Biochemist: The target is a winged helix DNA-binding domain-containing protein from Bacteria, and the binder is a nanobody. Residues are numbered sequentially along each chain.
Target sequence: MPDLNKIIHQPARLKIMAMLNAMPIDADVDFVYLRDELKMTDGNLGSHLTKLEDANYLKQKKTFVGKKPRTYIRLTSKGRSHFETHVTLLKEILG
Starting nanobody sequence: DVQLVESGGGLVQPGGSLRLSCAASESRIKYYAMAWYRQGPGEQRELVAVINSDGGTNYADSVKGRFTISRDNAKNMVYLLMSNLRPEDTAVYYCNRGLNGPWGQGTQVTVSS

A model of the two together, with the target as the first chain:
């Protein structure tokens, strides 16, 4: 039985990676959009994004739109490929 | 979509070796996990090996120690080196790019005495 990616195989992080993987390569995703779609709090989403960023699966870019701070999230190629591997192996387990 | 062309299959005796190749039509394969699958007669398609964009690999238990997946991103190629082949390795082998990507035509491997 193949080992599953322990960082990705967590309900919130799996959902985060799935949403980011559905975006085109190089697409930036708004933190607020991601939070609202996943129905998470700022703290909960932020904590999971930090764990994923520490693994180099995504990058966070902090900027401003007008005077308001905005955080954008982008999947790295490492994150994309590791998520795809994770789902491939998971499908093998589930038959 | 990236087009994938498998090649390198053939007829080989038990204990023999083959190297399968997967050619991609564009350089974007470096962003994706790449995998080899196989489908024997009357069987479901099964995962053989997967390789991440950074070179990490995973293998089905049935092929561990005998098969090696590799990639050459500069050439847009993925390979499967098969050693110590057995009759149960007889199958059509397919290369695939990530989740629900398109399937190639496959390449036949037949292991027979």
């Amino acid at each position: 039985m193949p080992d599953l990616n322990k960082i990705i195989h967590q309900p919130a992080r799996l959902k985060i990676m799935a949403m980011l993987n559905a975006m085109p390569i190089d697409a930036d995703v708004d933190f607020v959009y991601l939070r609202d779609e996943l129905k998470m709090t700022d703290g909960n989403l932020g904590s999971h994004l930090t764990k994923l960023e520490d693994a180099n699966y995504l990058k966070q870019k902090k900027t401003f739109v007008g005077k308001k701070p905005r955080t954008y999230i982008r999947l790295t190629s490492k994150g994309r490929s590791h998520f795809e591997t994770h789902v491939t192996l998971l499908k093998e387990i589930l038959g | 979509d990236v087009q994938l062309v498998e090649s390198g299959g053939g007829l080989v005796q038990p204990g023999g070796s083959l190297r399968l190749s997967c050619a991609a039509s564009e350089s974007r394969i470096k962003y994706y996990a790449m995998a080899w699958y196989r489908q024997g007669p009357g069987e479901q398609r099964e995962l053989v090996a997967v390789i991440n964009s950074d070179g990490g690999t995973n293998y089905a238990d049935s092929v561990k120690g005998r098969f090696t997946i590799s990639r050459d991103n500069a050439k847009n190629m993925v390979y499967l080196l098969m050693s110590n082949l057995r009759p149960e390795d007889t199958a059509v082998y397919y290369c695939n790019r990530g989740l629900n990507g398109p399937w190639g035509q496959g390449t036949q491997v037949t292991v027979s005495s």

Structural biologist: The structures, and whether each change helps or hurts binding, come from computation; no experiment has confirmed them.

Biochemist: Start with CDR2. Would you estimate that p.Asp54Tyr improves, impairs or maintains binding?

Structural biologist: It likely impairs binding, so the starting design stays the parent. There, Asp54 hydrogen-bonds to the target's His82. The mutant has no reliably modelled position for Tyr54, so its new contacts are unknown. A plausible reason is the loss of a small, negatively charged group beside that histidine.

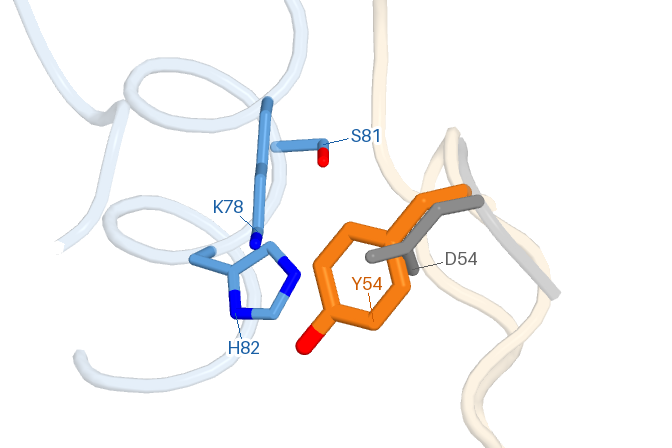
p.Asp54Tyr laid onto the parent's pose, with the old side chain gray, the new one orange and target residues Lys78, Ser81 and His82 blue. In every panel, a dashed line is a polar contact in that particular model; the text goes by what most predictions agree on, which may be fewer bonds.

Biochemist: In CDR1, is p.Tyr31Ile good or bad for binding?

Structural biologist: Bad, according to the prediction, and the parent is unchanged. Its Tyr31 lies against the target's Ile25 and Ser77. Isoleucine is also hydrophobic, but it has neither the aromatic ring nor the hydroxyl, which may be why it falls short. The model doesn't settle where it goes.

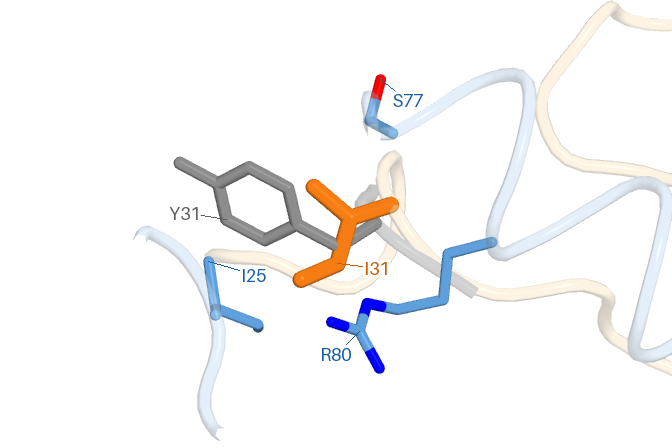
p.Tyr31Ile laid onto the parent's pose, near target residues Ile25, Ser77 and Arg80.

Biochemist: Back in CDR2, would p.Ser53Ala be expected to raise or lower binding relative to the parent?

Structural biologist: Lower it, most likely; the parent stays. Ser53 bonds to the target's Ser81 twice, once through its backbone and once through its side chain. Alanine has no hydroxyl, so it cannot make the side-chain bond, and that probably explains the loss. The mutant's own pose is too uncertain to show whether the backbone bond survives.

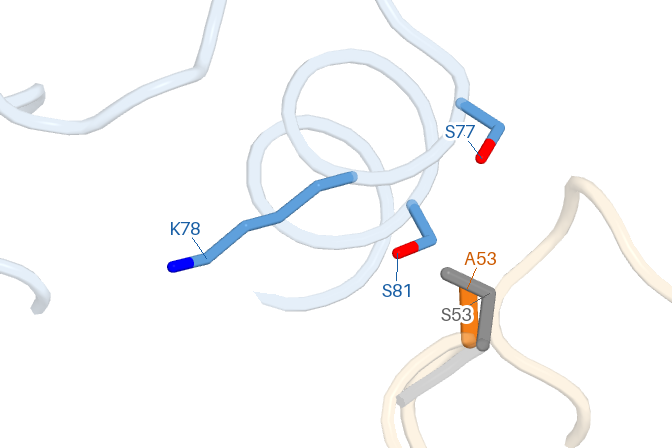
p.Ser53Ala laid onto the parent's pose, near target residues Ser77, Lys78 and Ser81.

Biochemist: Next, a double mutant, p.Tyr32Thr/p.Asp54Pro, touching CDR1 and CDR2. Is binding enhanced?

Structural biologist: No, it is predicted to be diminished, and neither substitution is kept. In the parent, Tyr32 covers the target's Ile25, Arg80 and Glu84, while Asp54 bonds to His82. Threonine is much smaller and proline has no charge, so both sites could suffer. The pair can't be separated, and neither new residue is placed with confidence.

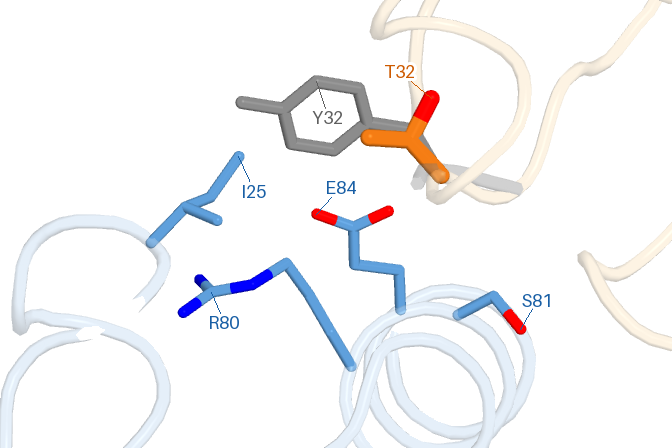
The p.Tyr32Thr part of the double mutant laid onto the parent's pose, near target residues Ile25, Arg80, Ser81 and Glu84.

Biochemist: Does p.Asn52Leu, in CDR2, leave the nanobody binding better or worse than the parent?

Structural biologist: Worse, by the prediction, so Asn52 remains. It sits against the target's His82 and hydrogen-bonds to Thr85. Leucine is similar in size but cannot hydrogen-bond through its side chain, a likely cost here. Its actual position is unresolved.

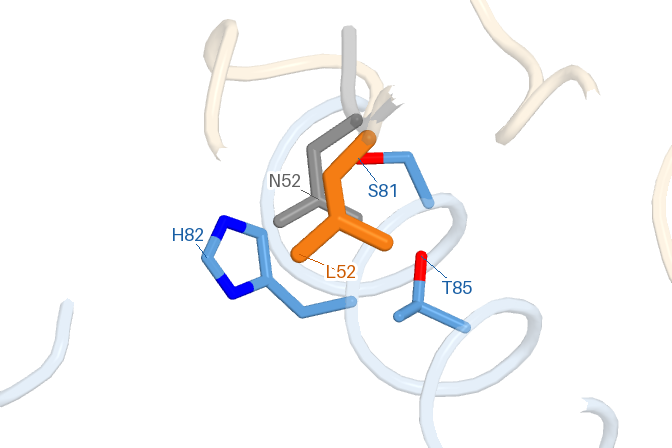
p.Asn52Leu laid onto the parent's pose, near target residues Ser81, His82 and Thr85.

Biochemist: At the same position, is the p.Asn52Gly mutant a tighter or a looser binder than the parent?

Structural biologist: Looser, the modelling suggests, and the parent stands. Glycine has no side chain to reach the target's His82 or Thr85. Leucine kept the bulk and lost the polarity; glycine loses both. Together they suggest that the asparagine's polar group matters, although this mutant's pose is also unreliable.

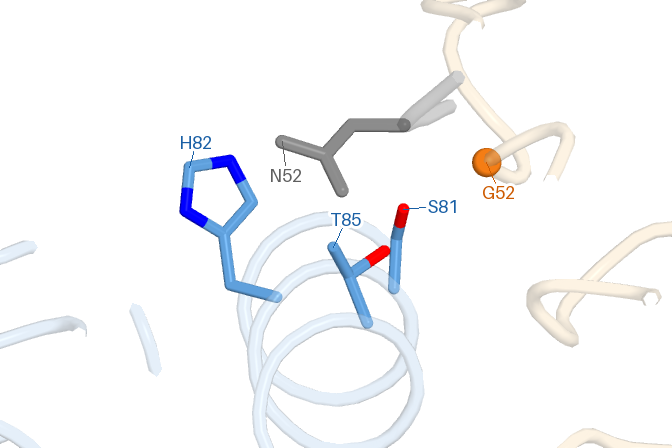
p.Asn52Gly near target residues Ser81, His82 and Thr85.

Biochemist: Now p.Tyr31Asp/p.Asp54Asn, one substitution in CDR1 and one in CDR2. Would you estimate that it improves, impairs or maintains binding?

Structural biologist: It likely impairs binding, and the parent carries on unchanged. Tyr31 gives up its ring near the target's Ile25 and Ser77 for a small charged group, a poor match for isoleucine. Asn54 could still hydrogen-bond, but has no charge to offer His82. Either change might be responsible, and the model places neither securely.

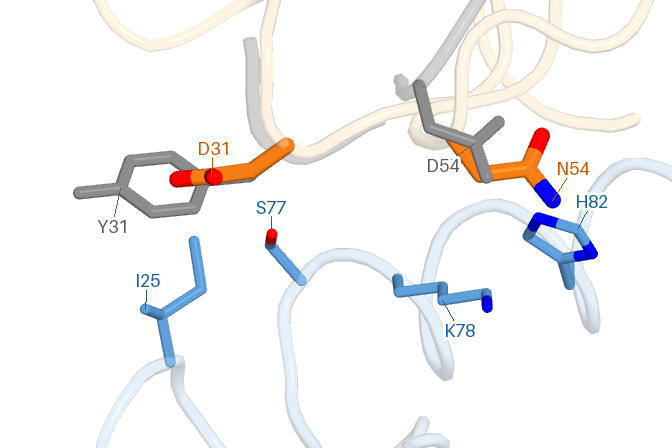
p.Tyr31Asp/p.Asp54Asn laid onto the parent's pose, near target residues Ile25, Ser77, Lys78 and His82.

Biochemist: Is p.Asp54Thr on its own good or bad for binding?

Structural biologist: Bad, as predicted, so Asp54 stays. Threonine is compact and can hydrogen-bond, yet it does not make up for the aspartate facing the target's His82. That points to the negative charge as the missing feature, though no dependable pose exists to check it.

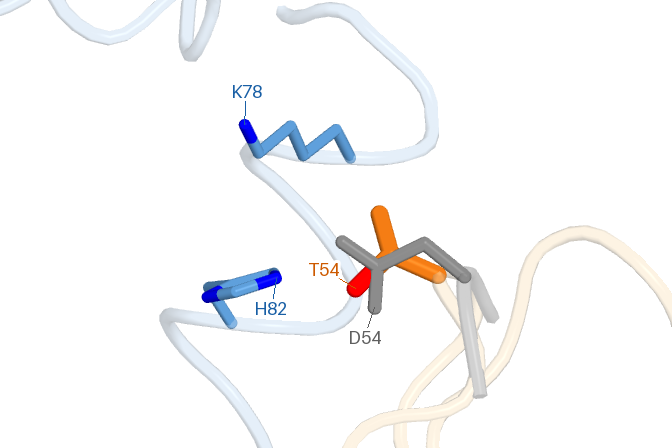
p.Asp54Thr laid onto the parent's pose, near target residues Lys78 and His82.

Biochemist: Toward the end of the CDR2 region, would p.Asn58Tyr be expected to raise or lower binding?

Structural biologist: Raise it, most likely, and this mutant becomes the new parent. Asn58 touches only the target's Leu89. Tyr58 keeps that contact and adds Pro2, near the target's N-terminus. A large aromatic ring probably suits these two hydrophobic residues better than a small polar amide.

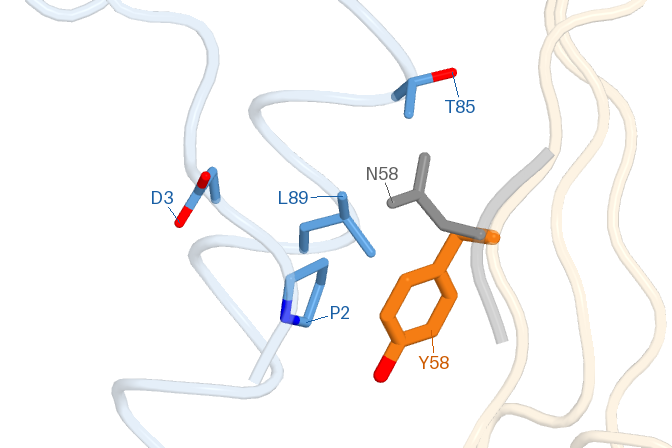
p.Asn58Tyr near target residues Pro2, Asp3, Thr85 and Leu89.

Biochemist: On that parent, take p.Tyr32His/p.Gly98Val, in CDR1 and CDR3. Is binding enhanced?

Structural biologist: Yes, and by a large margin in the prediction, so both substitutions are carried forward. Tyr32 rested on the target's Ile25, Arg80 and Glu84; His32 concentrates on Glu84, with a hydrogen bond. Gly98 made only slight contact with Thr88, whereas Val98 packs against Glu84. Asn52 also gains Ser81. There are losses: Tyr31 leaves Ser77, and the binder's Arg97 gives up a salt bridge with Glu84. The gain belongs to the pair, since neither was tried alone.

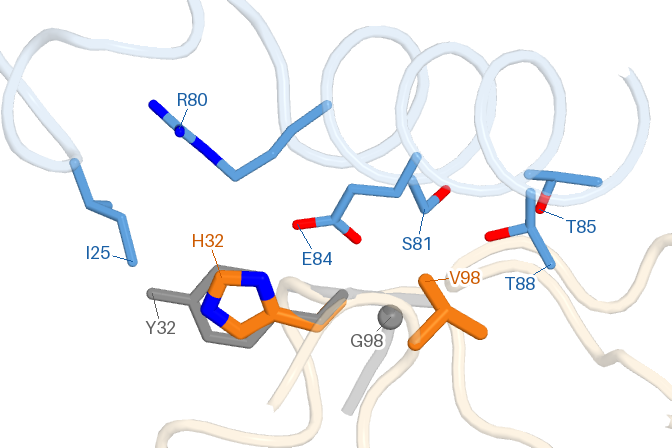
p.Tyr32His/p.Gly98Val near target residues Ile25, Arg80, Ser81, Glu84, Thr85 and Thr88.

Biochemist: Does p.Ala33Ile, in CDR1, leave the nanobody binding better or worse than this parent?

Structural biologist: Much worse, by the prediction; Ala33 is retained. It sits against the target's Ser81, and its backbone hydrogen-bonds to Glu84. Isoleucine is considerably bulkier, so crowding at this close contact is a reasonable guess. The mutant's pose is too uncertain to confirm it.

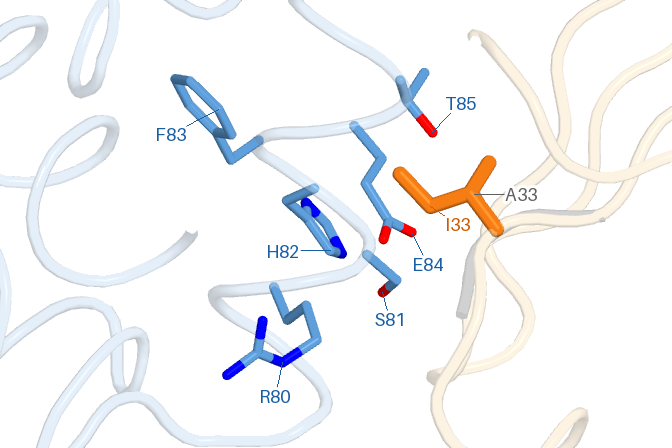
p.Ala33Ile laid onto the parent's pose, near target residues Arg80, Ser81, His82, Phe83, Glu84 and Thr85.

Biochemist: And p.Tyr58His/p.Leu99Val, in CDR2 and CDR3: a tighter or a looser binder than the parent?

Structural biologist: Far looser, the modelling suggests, and both substitutions are dropped. Tyr58 covers the target's Pro2 and Leu89, while Leu99 packs on Glu84, Val87 and Lys91. Both replacements are smaller, so lost surface contact may be the problem. How much each contributes is unknown, and neither is confidently placed.

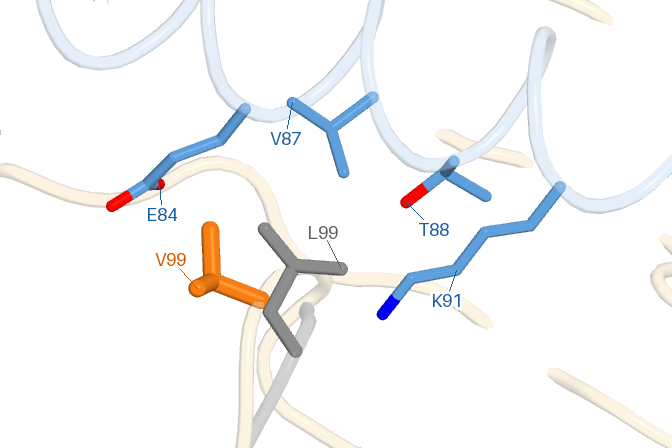
The p.Leu99Val part of the double mutant near target residues Glu84, Val87, Thr88 and Lys91.

Biochemist: Consider p.Tyr31Lys/p.Asp54Glu, in CDR1 and CDR2. Would you estimate that it improves, impairs or maintains binding?

Structural biologist: It likely impairs binding severely, so the parent stays. Yet Lys31 gains a salt bridge with the target's Asp26 and touches Ser77, in place of Tyr31's contact with Ile25. Glu54 keeps the hydrogen bond to His82 and the contact with Lys78, but no longer packs on His82. Meanwhile Asn52 loses its contacts with Ser81 and His82 and its hydrogen bond to Thr85. That neighboring loss may outweigh the new salt bridge, though the pair hides which substitution causes it.

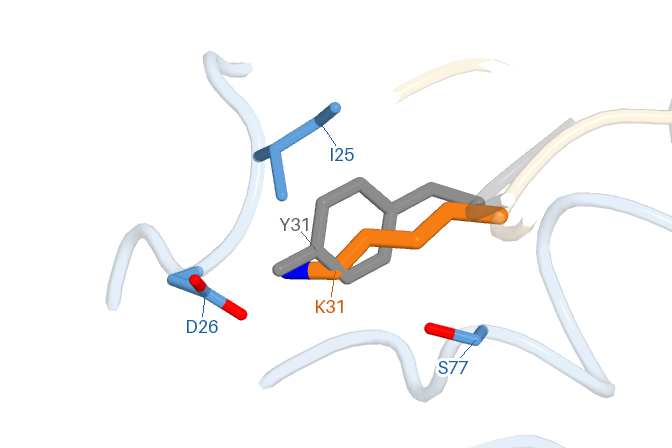
The p.Tyr31Lys part of the double mutant near target residues Ile25, Asp26 and Ser77.

Biochemist: In CDR3, is p.Leu99Gln good or bad for binding?

Structural biologist: Bad, as predicted, and Leu99 remains. Gln99 stays near the target's Val87 and Lys91 and gains hydrogen bonds to Thr88 and Lys91, but it loses Glu84. The new bonds evidently don't compensate in the prediction, perhaps because a polar side chain suits the hydrophobic Val87 less well than leucine.

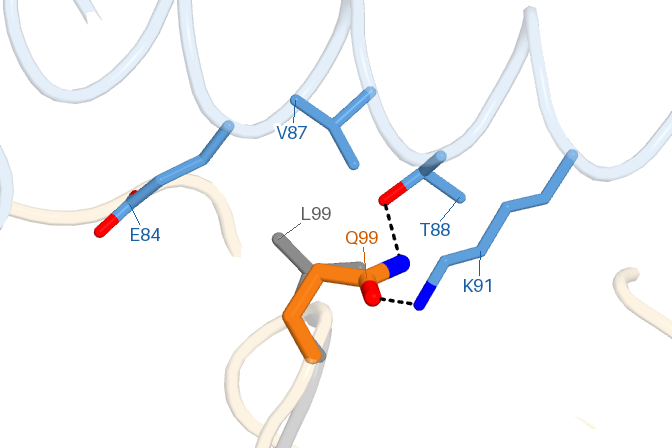
p.Leu99Gln near target residues Glu84, Val87, Thr88 and Lys91.

Biochemist: Two CDR2 substitutions together, p.Ser53Thr/p.Gly56Asp: would they be expected to raise or lower binding?

Structural biologist: Raise it, most likely, so both enter the new parent. Thr53 keeps the hydroxyl's hydrogen bonds to the target's Ser81 and the backbone of Ser77, as well as its own backbone bond to Ser81, and it now packs on Ser81 too. Gly56 had no steady contact; Asp56 packs against His82. Asn52 loses a hydrogen bond to His82. The added contacts probably account for the gain, but it can't be divided between the two.

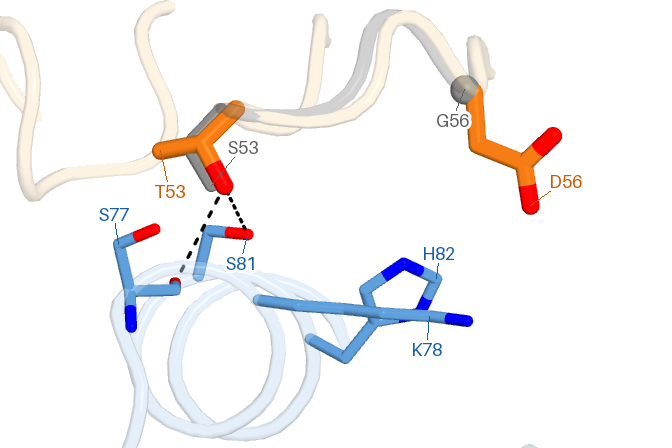
p.Ser53Thr/p.Gly56Asp near target residues Ser77, Lys78, Ser81 and His82.

Biochemist: Returning to CDR1, is binding enhanced by p.Ala33Gln?

Structural biologist: No, it is predicted to be greatly diminished, and the parent keeps Ala33. Glutamine is polar where isoleucine was hydrophobic, yet both do badly. Their shared feature is size, which supports the idea that there is little room beside the target's Ser81 and Glu84. Again, the mutant's pose is not reliable.

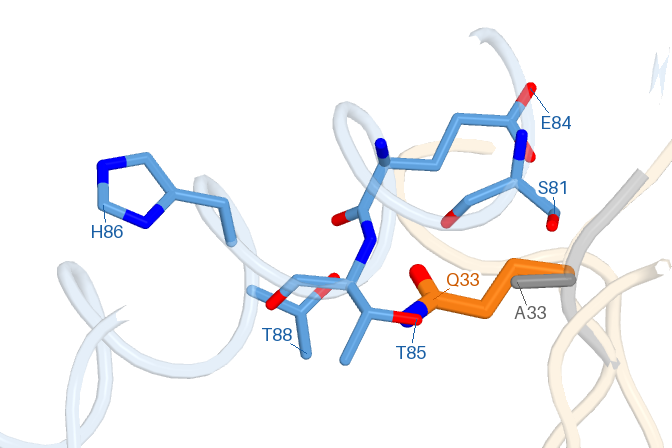
p.Ala33Gln laid onto the parent's pose, near target residues Ser81, Glu84, Thr85, His86 and Thr88.

Biochemist: Does p.Tyr31Phe/p.His32Phe, both in CDR1, leave the nanobody binding better or worse than the parent?

Structural biologist: Much worse, by the prediction, so neither is adopted. Phe31 still packs on the target's Ile25. Phe32 moves onto Ile25 and Arg80, giving up His32's contact and hydrogen bond with Glu84, as a side chain without a polar group would. Ala33 also loses its backbone bond to Glu84, and Thr53 a hydrogen bond to Ser81. Asn52 gains a bond to Ser81 and Arg97 a salt bridge with Glu84, apparently too little to compensate. The two substitutions remain unseparated.

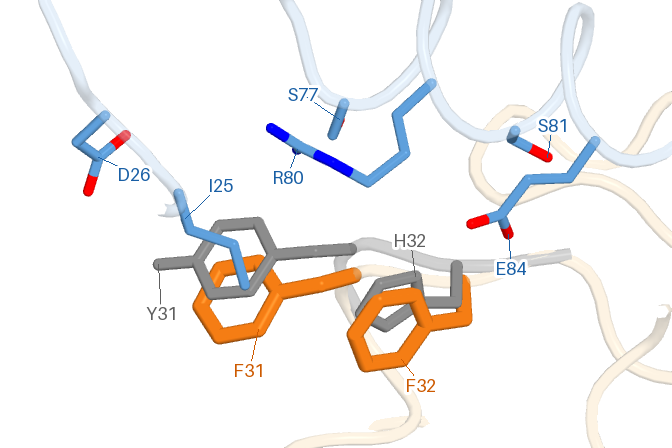
p.Tyr31Phe/p.His32Phe near target residues Ile25, Asp26, Ser77, Arg80, Ser81 and Glu84.

Biochemist: Which design is the overall best, then?

Structural biologist: The parent from p.Ser53Thr/p.Gly56Asp. It combines p.Tyr32His, p.Ser53Thr, p.Gly56Asp, p.Asn58Tyr and p.Gly98Val, and is predicted to bind far better than the starting nanobody.
Final nanobody sequence: DVQLVESGGGLVQPGGSLRLSCAASESRIKYHAMAWYRQGPGEQRELVAVINTDGDTYYADSVKGRFTISRDNAKNMVYLLMSNLRPEDTAVYYCNRVLNGPWGQGTQVTVSS

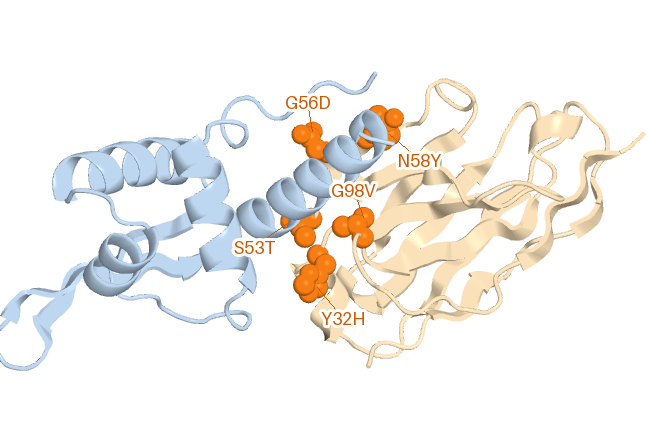
The whole final complex, with the target pale blue, the nanobody pale orange and the side chains that differ from the start shown as orange spheres.

Biochemist: What does this target want from a binder?

Structural biologist: The predictions favor a polar CDR2 against the target's Ser77, Lys78, Ser81, His82 and Thr85. Position 52 wants asparagine; leucine and glycine both fail. Position 53 needs a hydroxyl, from serine or threonine. Position 54 wants aspartate: tyrosine and threonine fail alone, and proline, asparagine and even glutamate fail in pairs. Aspartate at 56 looks helpful, but was tested only alongside threonine at 53.

In CDR1, keep position 33 small, since isoleucine and glutamine are both predicted to be very harmful. Histidine at 32 suits Glu84, though its benefit came together with valine at 98. Tyrosine at 31 is the safest choice beside Ile25; isoleucine fails alone, while aspartate, lysine and phenylalanine fail only in company.

At the hydrophobic edges, tyrosine at 58 serves Pro2 and Leu89, and leucine at 99 serves Val87 and its surroundings. Avoid glutamine at 99, and be wary of shrinking 58 and 99 together. Above all, a new salt bridge or hydrogen bond is no guarantee of a gain if established contacts are lost with it.